The target is a nucleotidyltransferase domain-containing protein from Candidatus Acetothermia bacterium.

Target sequence: MGERKELLEKELSRLLEFVKKEEPPPEKVILFGSMGRGEEVAEWTDLDIVIIQPTDLPFFQRIRRFLERFNPQVAMDVLIYTPEEFAELASTRRFFREEILERGQVIYERGRDLV

Starting nanobody, numbered sequentially along the chain: EVQLVESGGGLVQPGGSLRLSCTASGMISSLNLMGWYRQAPGNQRELAATIDSGGTTDYADSVKGRFTISRDKNTVYLQMNSLKPEDTAVYYCHLMTLRYGVRLKDYWGQGTQVTVSS

Predicted starting complex, target first:
Amino acid sequence: MGERKELLEKELSRLLEFVKKEEPPPEKVILFGSMGRGEEVAEWTDLDIVIIQPTDLPFFQRIRRFLERFNPQVAMDVLIYTPEEFAELASTRRFFREEILERGQVIYERGRDLV
Amino acid sequence: EVQLVESGGGLVQPGGSLRLSCTASGMISSLNLMGWYRQAPGNQRELAATIDSGGTTDYADSVKGRFTISRDKNTVYLQMNSLKPEDTAVYYCHLMTLRYGVRLKDYWGQGTQVTVSS
């Protein structure tokens, strides 16, 4: 229990250091799902991450390239959208508005210090 | 249940060609990524080629110009030309897709052996 939580928190710290060094860095990174909602960490708990960044890559090529470069050490679901794509999804899809924007936790935002 | 069925591996001489195929069956989102990874003995599994449902491809540097990936719906093909001994590996079909619009799922084939040897 505590071991899994520590692994997830270490991975989140590693992720934040990774995204800060990207060129360009993302505009925002959001943790959602059970950890984003602050739920109790279980042995099977995964990281659910949305990265919002400019890119010319098609959707799945963004994710594949990210996974190869970051090489997650824990189970991770990552979705990568451009700012324009995410704004549209958040305005038109309940899941993006409610589960990601409202119930998620912004863990990185370009140009801001976050706690 | 998603299943990946691979074929086309075998033994070939340097400079020869092989064509791999992989068919994904089951309930699969129309938006997906299919591709081929390879693993030689003692090495980590590495990307060879990918193609998404829109037809956008990507290749490892070591195979660019020699390998061509293509697809027809849920079947992906890897045309491997000018094969070198260094291409000897088990080639795994890979599918990345979304379930329920937001949940990533990866699927892997059982692997097919490609051996390039004189």

All structures and outcomes here come from a structure prediction model, not from measurement, and real binding may differ.

## Variant 1: positions 31 and 50

The binder edits are Leu31→Gln in CDR1 and Thr50→Asn in CDR2. Leu31 grazes target Phe60, while Thr50 hydrogen-bonds to target Gln61 and rests against Arg64.

The variant ranks about level with the starting design, which remains the reference. The model cannot place it confidently, so its contacts offer no explanation.

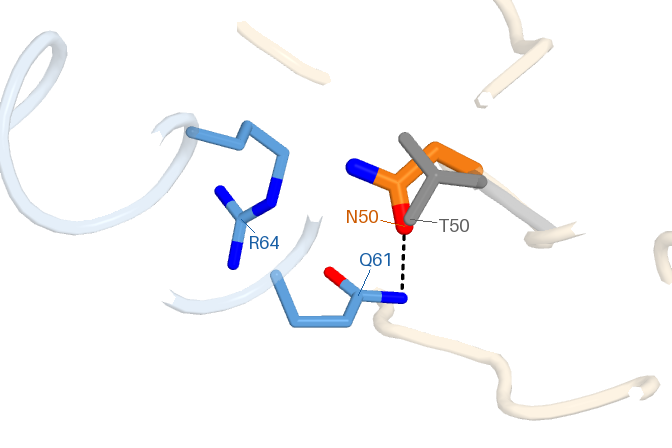
Thr50→Asn near target Gln61 and Arg64, with the old side chain gray, the new one orange and target residues blue. These views use one predicted model apiece and draw its polar contacts as dashes; the discussion ignores those that don't recur across predictions.

## Variant 2: positions 50 and 104

Thr50→Ser trims the residue beside target Gln61 and Arg64. Leu104→Glu replaces a CDR3 side chain lying against target Ile63 and Val78.

This pair ranks worse and is dropped. No reliable pose emerges, but a charge would plausibly sit poorly among those nonpolar neighbors.

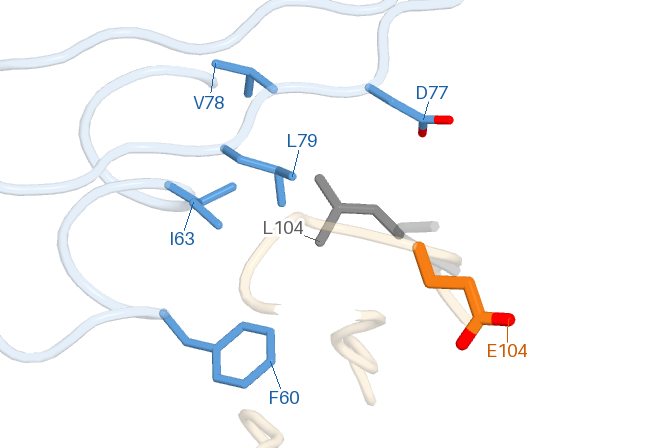
Leu104→Glu overlaid on the reference pose, near target Ile63, Val78 and Leu79.

## Variant 3: positions 56 and 58

Thr56→Asn and Asp58→Glu both fall in CDR2. Thr56 touches target Pro58 and makes a backbone hydrogen bond with Gln61. Asp58 leans on target Arg64 and forms a salt bridge with it.

The edits are predicted to stabilize the complex, and the variant becomes the reference. Asn56 keeps the Pro58 contact but not the hydrogen bond. Glu58 lies against target Gln61 and pairs with Arg65 as well as Arg64. Its extra methylene probably helps it reach these helix arginines, though neither edit is tested alone.

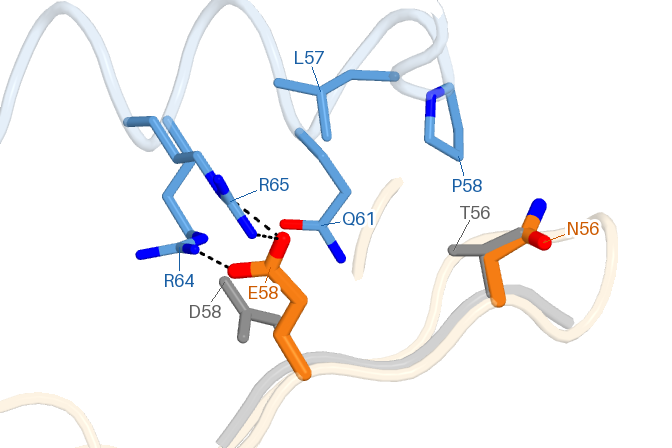
Asp58→Glu and Thr56→Asn with target Pro58, Gln61, Arg64 and Arg65.

## Variant 4: positions 32, 52 and 104

This variant combines Asn32→Asp, Asp52→Asn and Leu104→Ala. Asn32 and Asp52 only brush target Phe60 and Pro58, respectively, while Leu104 contacts Ile63.

It ranks far worse, and the reference stands. The pose is uncertain. Alanine may be too short to cover target Ile63, but the shifted charges could also matter.

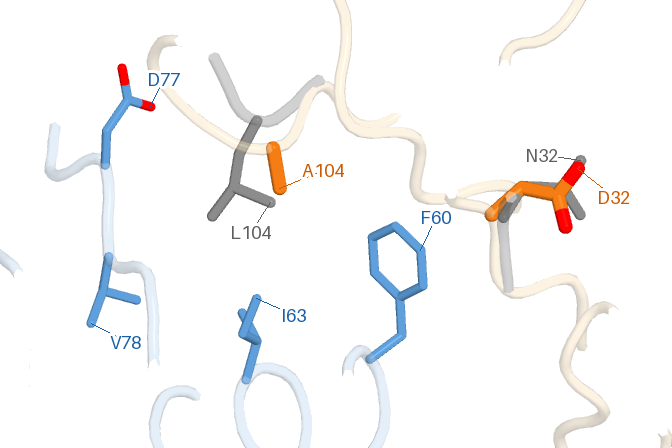
Leu104→Ala and Asn32→Asp overlaid on the reference pose, near target Phe60 and Ile63.

## Variant 5: positions 31, 33, 58 and 104

The edits are Leu31→Ile, Leu33→Val, Glu58→Thr and Leu104→Tyr. On the target, Leu31 skims Phe60, Leu33 sits against Phe60 and Arg64, Glu58 engages Gln61, Arg64 and Arg65, and Leu104 meets Ile63.

Strong destabilization is predicted, so none is kept. With no dependable pose, the cause is open: threonine cannot form salt bridges, and tyrosine may fit badly in place of leucine.

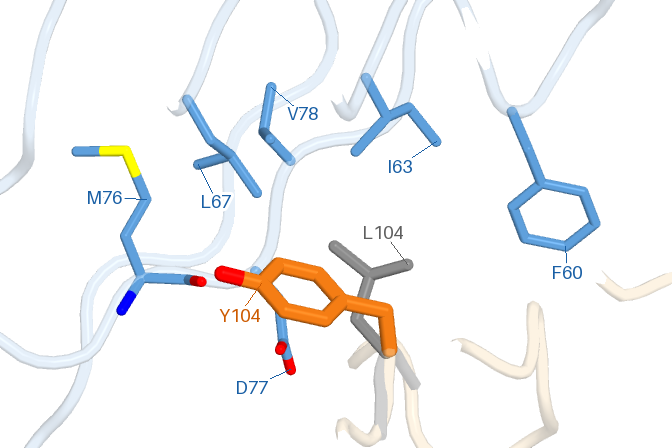
Leu104→Tyr overlaid on the reference pose, near target Phe60, Ile63, Leu67 and Val78.

## Variant 6: positions 31 and 102

Leu31→Asn changes the residue at the edge of target Phe60. Val102→Ile enlarges a CDR3 residue that touches target Phe95 and Phe96.

The result ranks better and takes over as the reference. Asn31 now packs against target Phe60, Ile102 meets Leu79 and Phe95, and binder Tyr37 gains a hydrogen bond to target Glu68. The added carbon at 102 may fill this hydrophobic patch better, although Asn31 could share the credit.

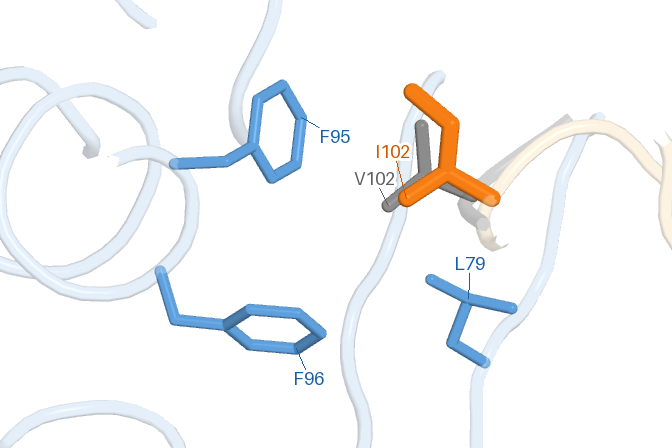
Val102→Ile among target Leu79, Phe95 and Phe96.

## Variant 7: positions 31, 50 and 98

Here the edits are Asn31→Gln, Thr50→Ile and Leu98→Met. Asn31 contacts target Phe60, Thr50 hydrogen-bonds to Gln61, and Leu98 in CDR3 lies across Phe59 and Phe60.

The set is predicted to destabilize the complex and is discarded. Gln31 hardly reaches target Phe60, and Ile50 touches Gln61 and Arg64 without the hydrogen bond. Met98 keeps leucine's partners, so the weakened contacts at 31 and 50 are the more visible suspects.

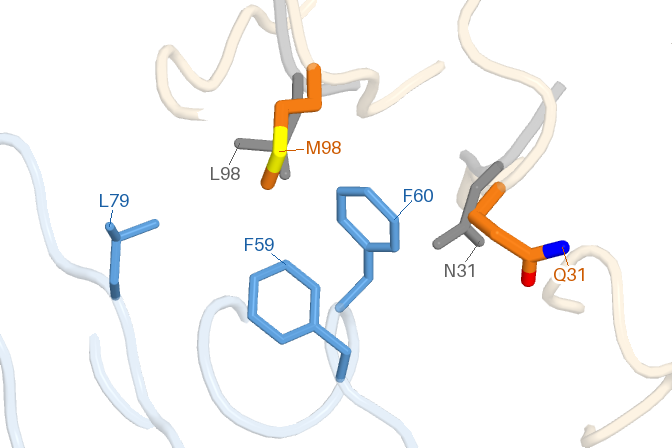
Leu98→Met and Asn31→Gln near target Phe59, Phe60 and Leu79.

## Variant 8: positions 96, 97 and 100

Met96→Trp, Thr97→Glu and Tyr100→Asp all lie in CDR3. Met96 rests on target Phe60, Ile63 and Arg64. Thr97 just brushes Phe60, and Tyr100 has no lasting partner.

This variant ranks better and is the new reference. Trp96 covers target Phe60 and Ile63, Glu97 stays peripheral, and Asp100 makes a backbone hydrogen bond with target Arg93. Binder Gly101 gains one with target Tyr81, and Leu104 reaches target Leu79. Meanwhile, binder Tyr37 and Thr50 lose their hydrogen bonds, and Leu33 leaves target Arg64. A better-seated CDR3, with a broad ring on the hydrophobic helix face, may outweigh those losses.

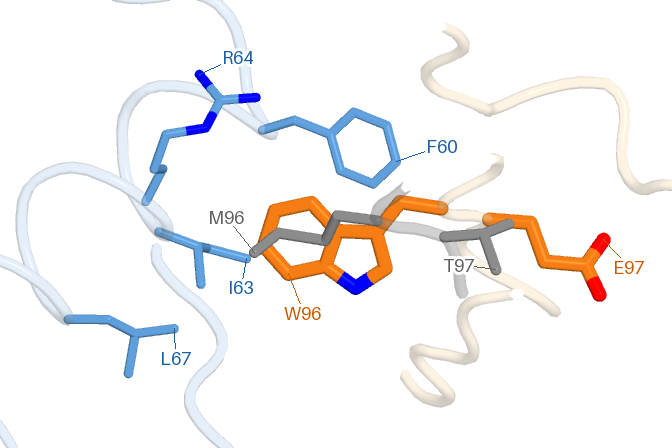
Met96→Trp and Thr97→Glu beside target Phe60, Ile63, Arg64 and Leu67.

## Variant 9: positions 33, 101 and 104

Leu33→Phe, Gly101→Arg and Leu104→Pro are made together. Leu33 touches target Phe60, the Gly101 backbone hydrogen-bonds to Tyr81, and Leu104 spans Phe60 and Leu79.

The ranking is far worse, leaving the reference unchanged. The model finds no convincing pose. Proline could distort CDR3, or phenylalanine could crowd the interface, but the edits cannot be separated.

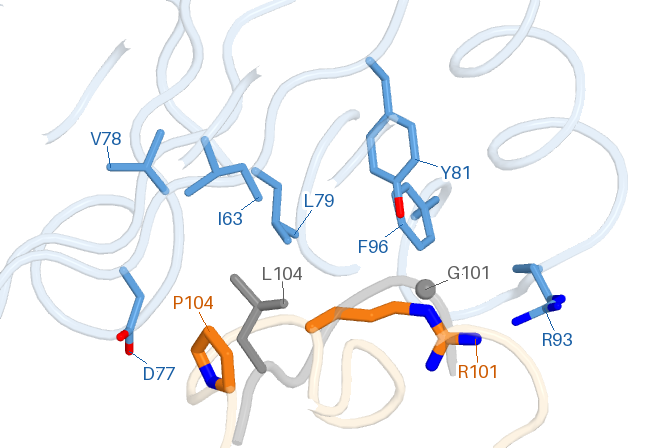
Gly101→Arg and Leu104→Pro overlaid on the reference pose, near target Ile63, Leu79, Tyr81 and Arg93.

## Variant 10: positions 54, 99, 101 and 106

The edits are Gly54→Asp, Arg99→Ile, Gly101→Arg and Asp106→Glu. Of the old residues, only Gly101 has a steady contact, its backbone hydrogen bond to target Tyr81.

Predicted to stabilize the complex, this variant becomes the reference. Arg101 keeps that bond and lays its long side chain against target Tyr81, Leu89, Arg93 and Phe96. Binder Thr57 adds a backbone hydrogen bond with target Gln61. The other edited residues stay clear of the target, so filling the space at 101 is the likeliest gain. That also shifts suspicion in variant 9 toward Phe33 or Pro104.

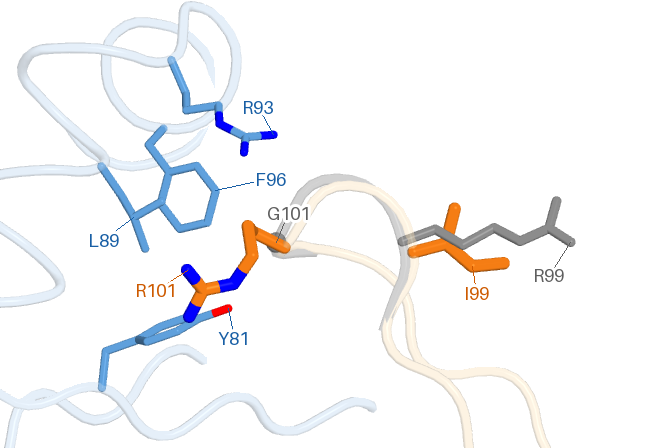
Gly101→Arg and Arg99→Ile with target Tyr81, Leu89, Arg93 and Phe96.

## Variant 11: positions 31 and 101

Asn31→Tyr alters a residue now only skimming target Phe60. Arg101→Asn shortens the one nestled among target Tyr81, Leu89, Arg93 and Phe96.

The ranking is essentially unchanged, and the reference is retained. Tyr31 remains marginal. Asn101 keeps the backbone bond, touches target Leu89 and Phe96, and hydrogen-bonds to Arg93. A positive charge therefore seems unnecessary here.

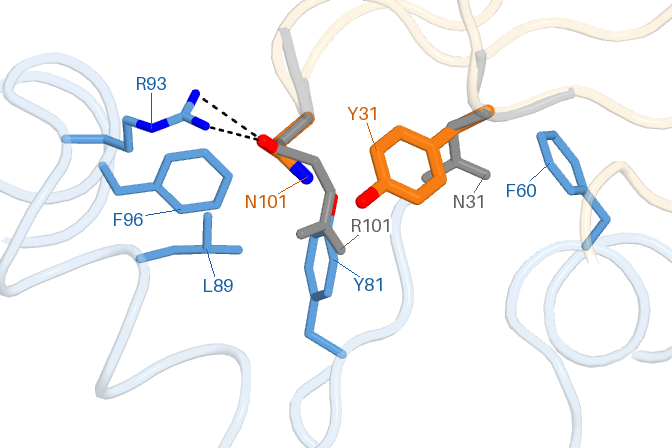
Arg101→Asn and Asn31→Tyr with target Phe60, Tyr81, Leu89, Arg93 and Phe96.

## Variant 12: positions 56 and 101

Asn56→Tyr enlarges the residue on target Pro58, and Arg101→Gly removes the side chain from the site around target Leu89 and Phe96.

The variant ranks worse and is set aside. Tyr56 adds contact with target Gln61, but Gly101 retains only its backbone bond. Binder Thr50 replaces Thr57 in bonding to Gln61, while binder Leu47 and Leu98 lose target Arg64 and Phe60, respectively. Emptying the site at 101 is a likely cost, consistent with variants 10 and 11.

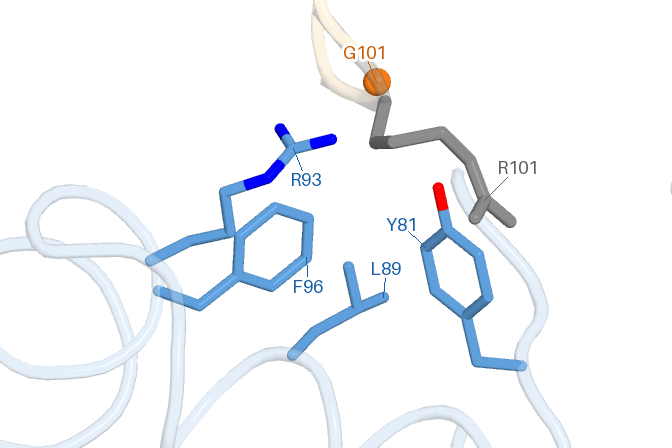
Arg101→Gly beside target Tyr81, Leu89, Arg93 and Phe96.

## Variant 13: positions 31, 97, 98 and 102

This variant carries Asn31→Arg, Glu97→Phe, Leu98→Phe and Ile102→Thr. Asn31 and Glu97 graze target Phe60, Leu98 covers Phe59 and Phe60, and Ile102 sits among Phe32, Leu79, Phe95 and Phe96.

It ranks far worse and is not adopted. Arg31 meets target Phe59, Phe97 stays peripheral, and Phe98 trades Phe60 for Leu79. Thr102 keeps only target Phe32 and Phe95, and binder Arg101 loses its hold on target Tyr81. Despite some new contacts elsewhere, CDR3 seems unseated, perhaps by polarity at 102 or bulk at 98.

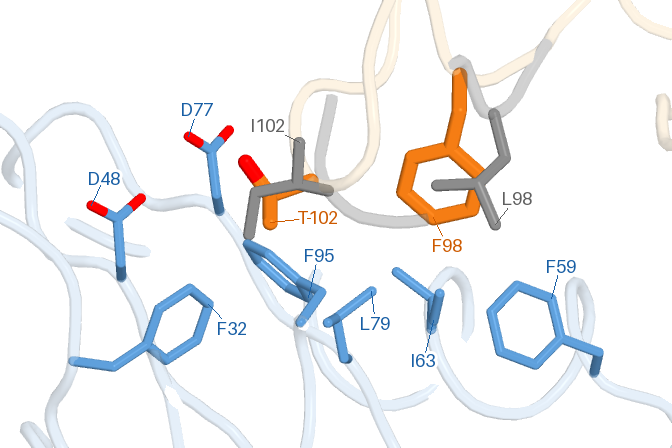
Ile102→Thr and Leu98→Phe near target Phe32, Phe59, Leu79 and Phe95, with the reference binder overlaid on the new pose.

## Variant 14: positions 32, 58 and 96

The edits are Asn32→Asp, Glu58→Tyr and Trp96→Asn. Asn32 brushes target Phe60, Glu58 pairs with Arg64 and Arg65, and Trp96 spreads over Phe60, Ile63, Arg64 and Leu67.

The model predicts a much less stable complex, so the reference holds. Asp32 remains marginal, Tyr58 touches target Arg64 and hydrogen-bonds to Glu68, and Asn96 reaches only Phe60. Binder Arg101 shifts, pairing with target Glu88 but approaching the like charge of Arg93. Losing Glu58's salt bridges and the tryptophan's coverage probably both hurt.

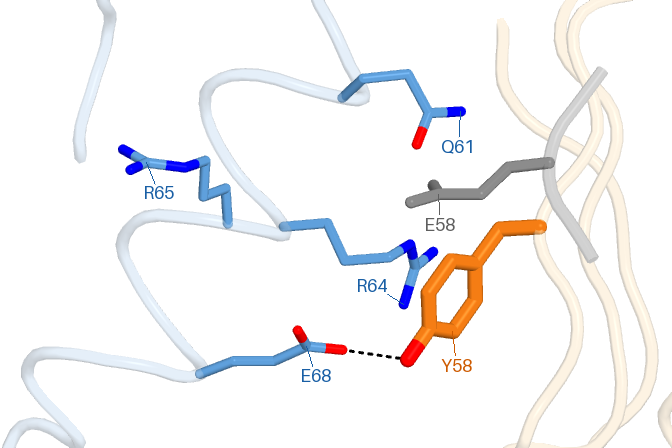
Glu58→Tyr with target Gln61, Arg64, Arg65 and Glu68.

## Variant 15: positions 58 and 100

Glu58→Gly removes the partner of target Arg64 and Arg65. Asp100→Tyr restores the original residue where the backbone hydrogen-bonds with target Arg93.

The pair ranks far worse and is dropped. Neither new residue holds a steady contact, and binder Arg101 pulls away from target Tyr81, Arg93 and Phe96. Both edits remove an acid near target arginines, which may explain the large loss.

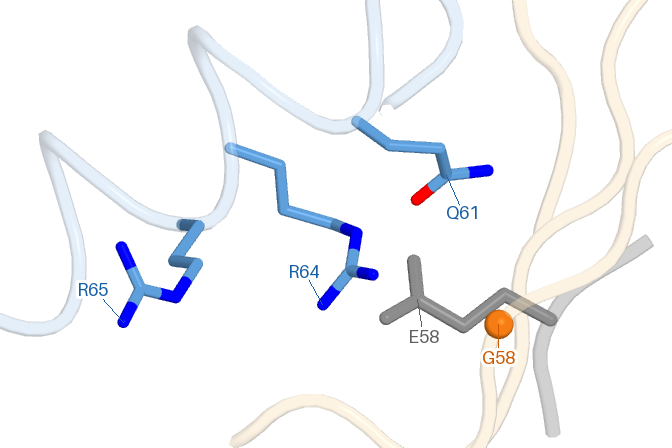
Glu58→Gly beside target Gln61, Arg64 and Arg65.

## Variant 16: positions 57, 58 and 104

Thr57→His, Glu58→Gln and Leu104→Gly come together. Thr57 has a backbone hydrogen bond with target Gln61, Glu58 pairs with Arg64 and Arg65, and Leu104 contacts Phe60 and Leu79.

These edits are predicted to destabilize the complex greatly and are not kept. No trustworthy pose results. Glutamine lacks glutamate's charge and glycine offers no hydrophobic side chain, so either could be responsible.

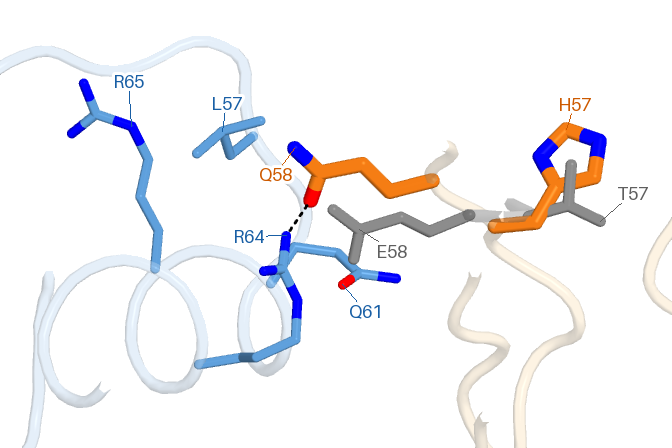
Glu58→Gln and Thr57→His overlaid on the reference pose, near target Gln61, Arg64 and Arg65.

## What the predictions favor

Variant 10 is the best design overall and carries the edits of variants 3, 6, 8 and 10. It ranks far better than the start and has a confidently predicted interface.

Final sequence: EVQLVESGGGLVQPGGSLRLSCTASGMISSNNLMGWYRQAPGNQRELAATIDSDGNTEYADSVKGRFTISRDKNTVYLQMNSLKPEDTAVYYCHLWELIDRIRLKEYWGQGTQVTVSS

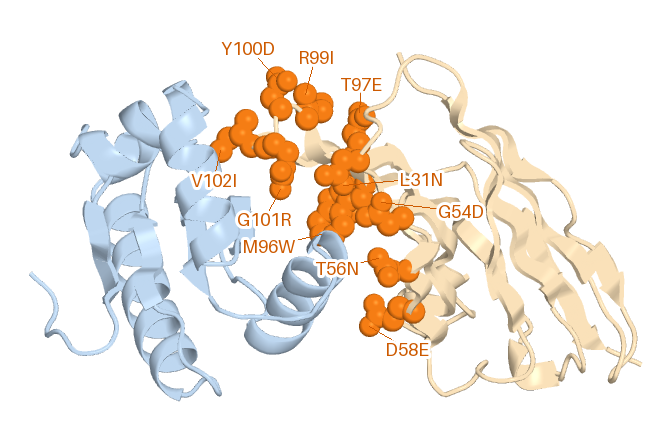
The final complex, with the target pale blue, the binder pale orange and side chains that differ from the start as orange spheres.

The predictions favor a hydrophobic CDR3. Binder Trp96 and Leu98 cover the target helix around Phe59, Phe60 and Ile63, Ile102 fits among target Phe32, Leu79, Phe95 and Phe96, and Leu104 spans target Phe60 and Leu79. Binder Leu33 and Leu47 add support against target Phe60 and Arg64.

They also favor an acid at binder position 58, preferably glutamate, facing target Arg64 and Arg65. Near target Arg93, the favored arrangement is binder Asp100 beside arginine or asparagine at 101, whose backbone bonds to target Tyr81.

Because edits always come in groups, the cautions are inferences. Every variant that replaces Leu104 or Glu58 ranks worse, usually by a wide margin. The predictions also argue against small polar residues at 96 and 102, a return to glycine at 101, and replacing Leu33 or Leu98.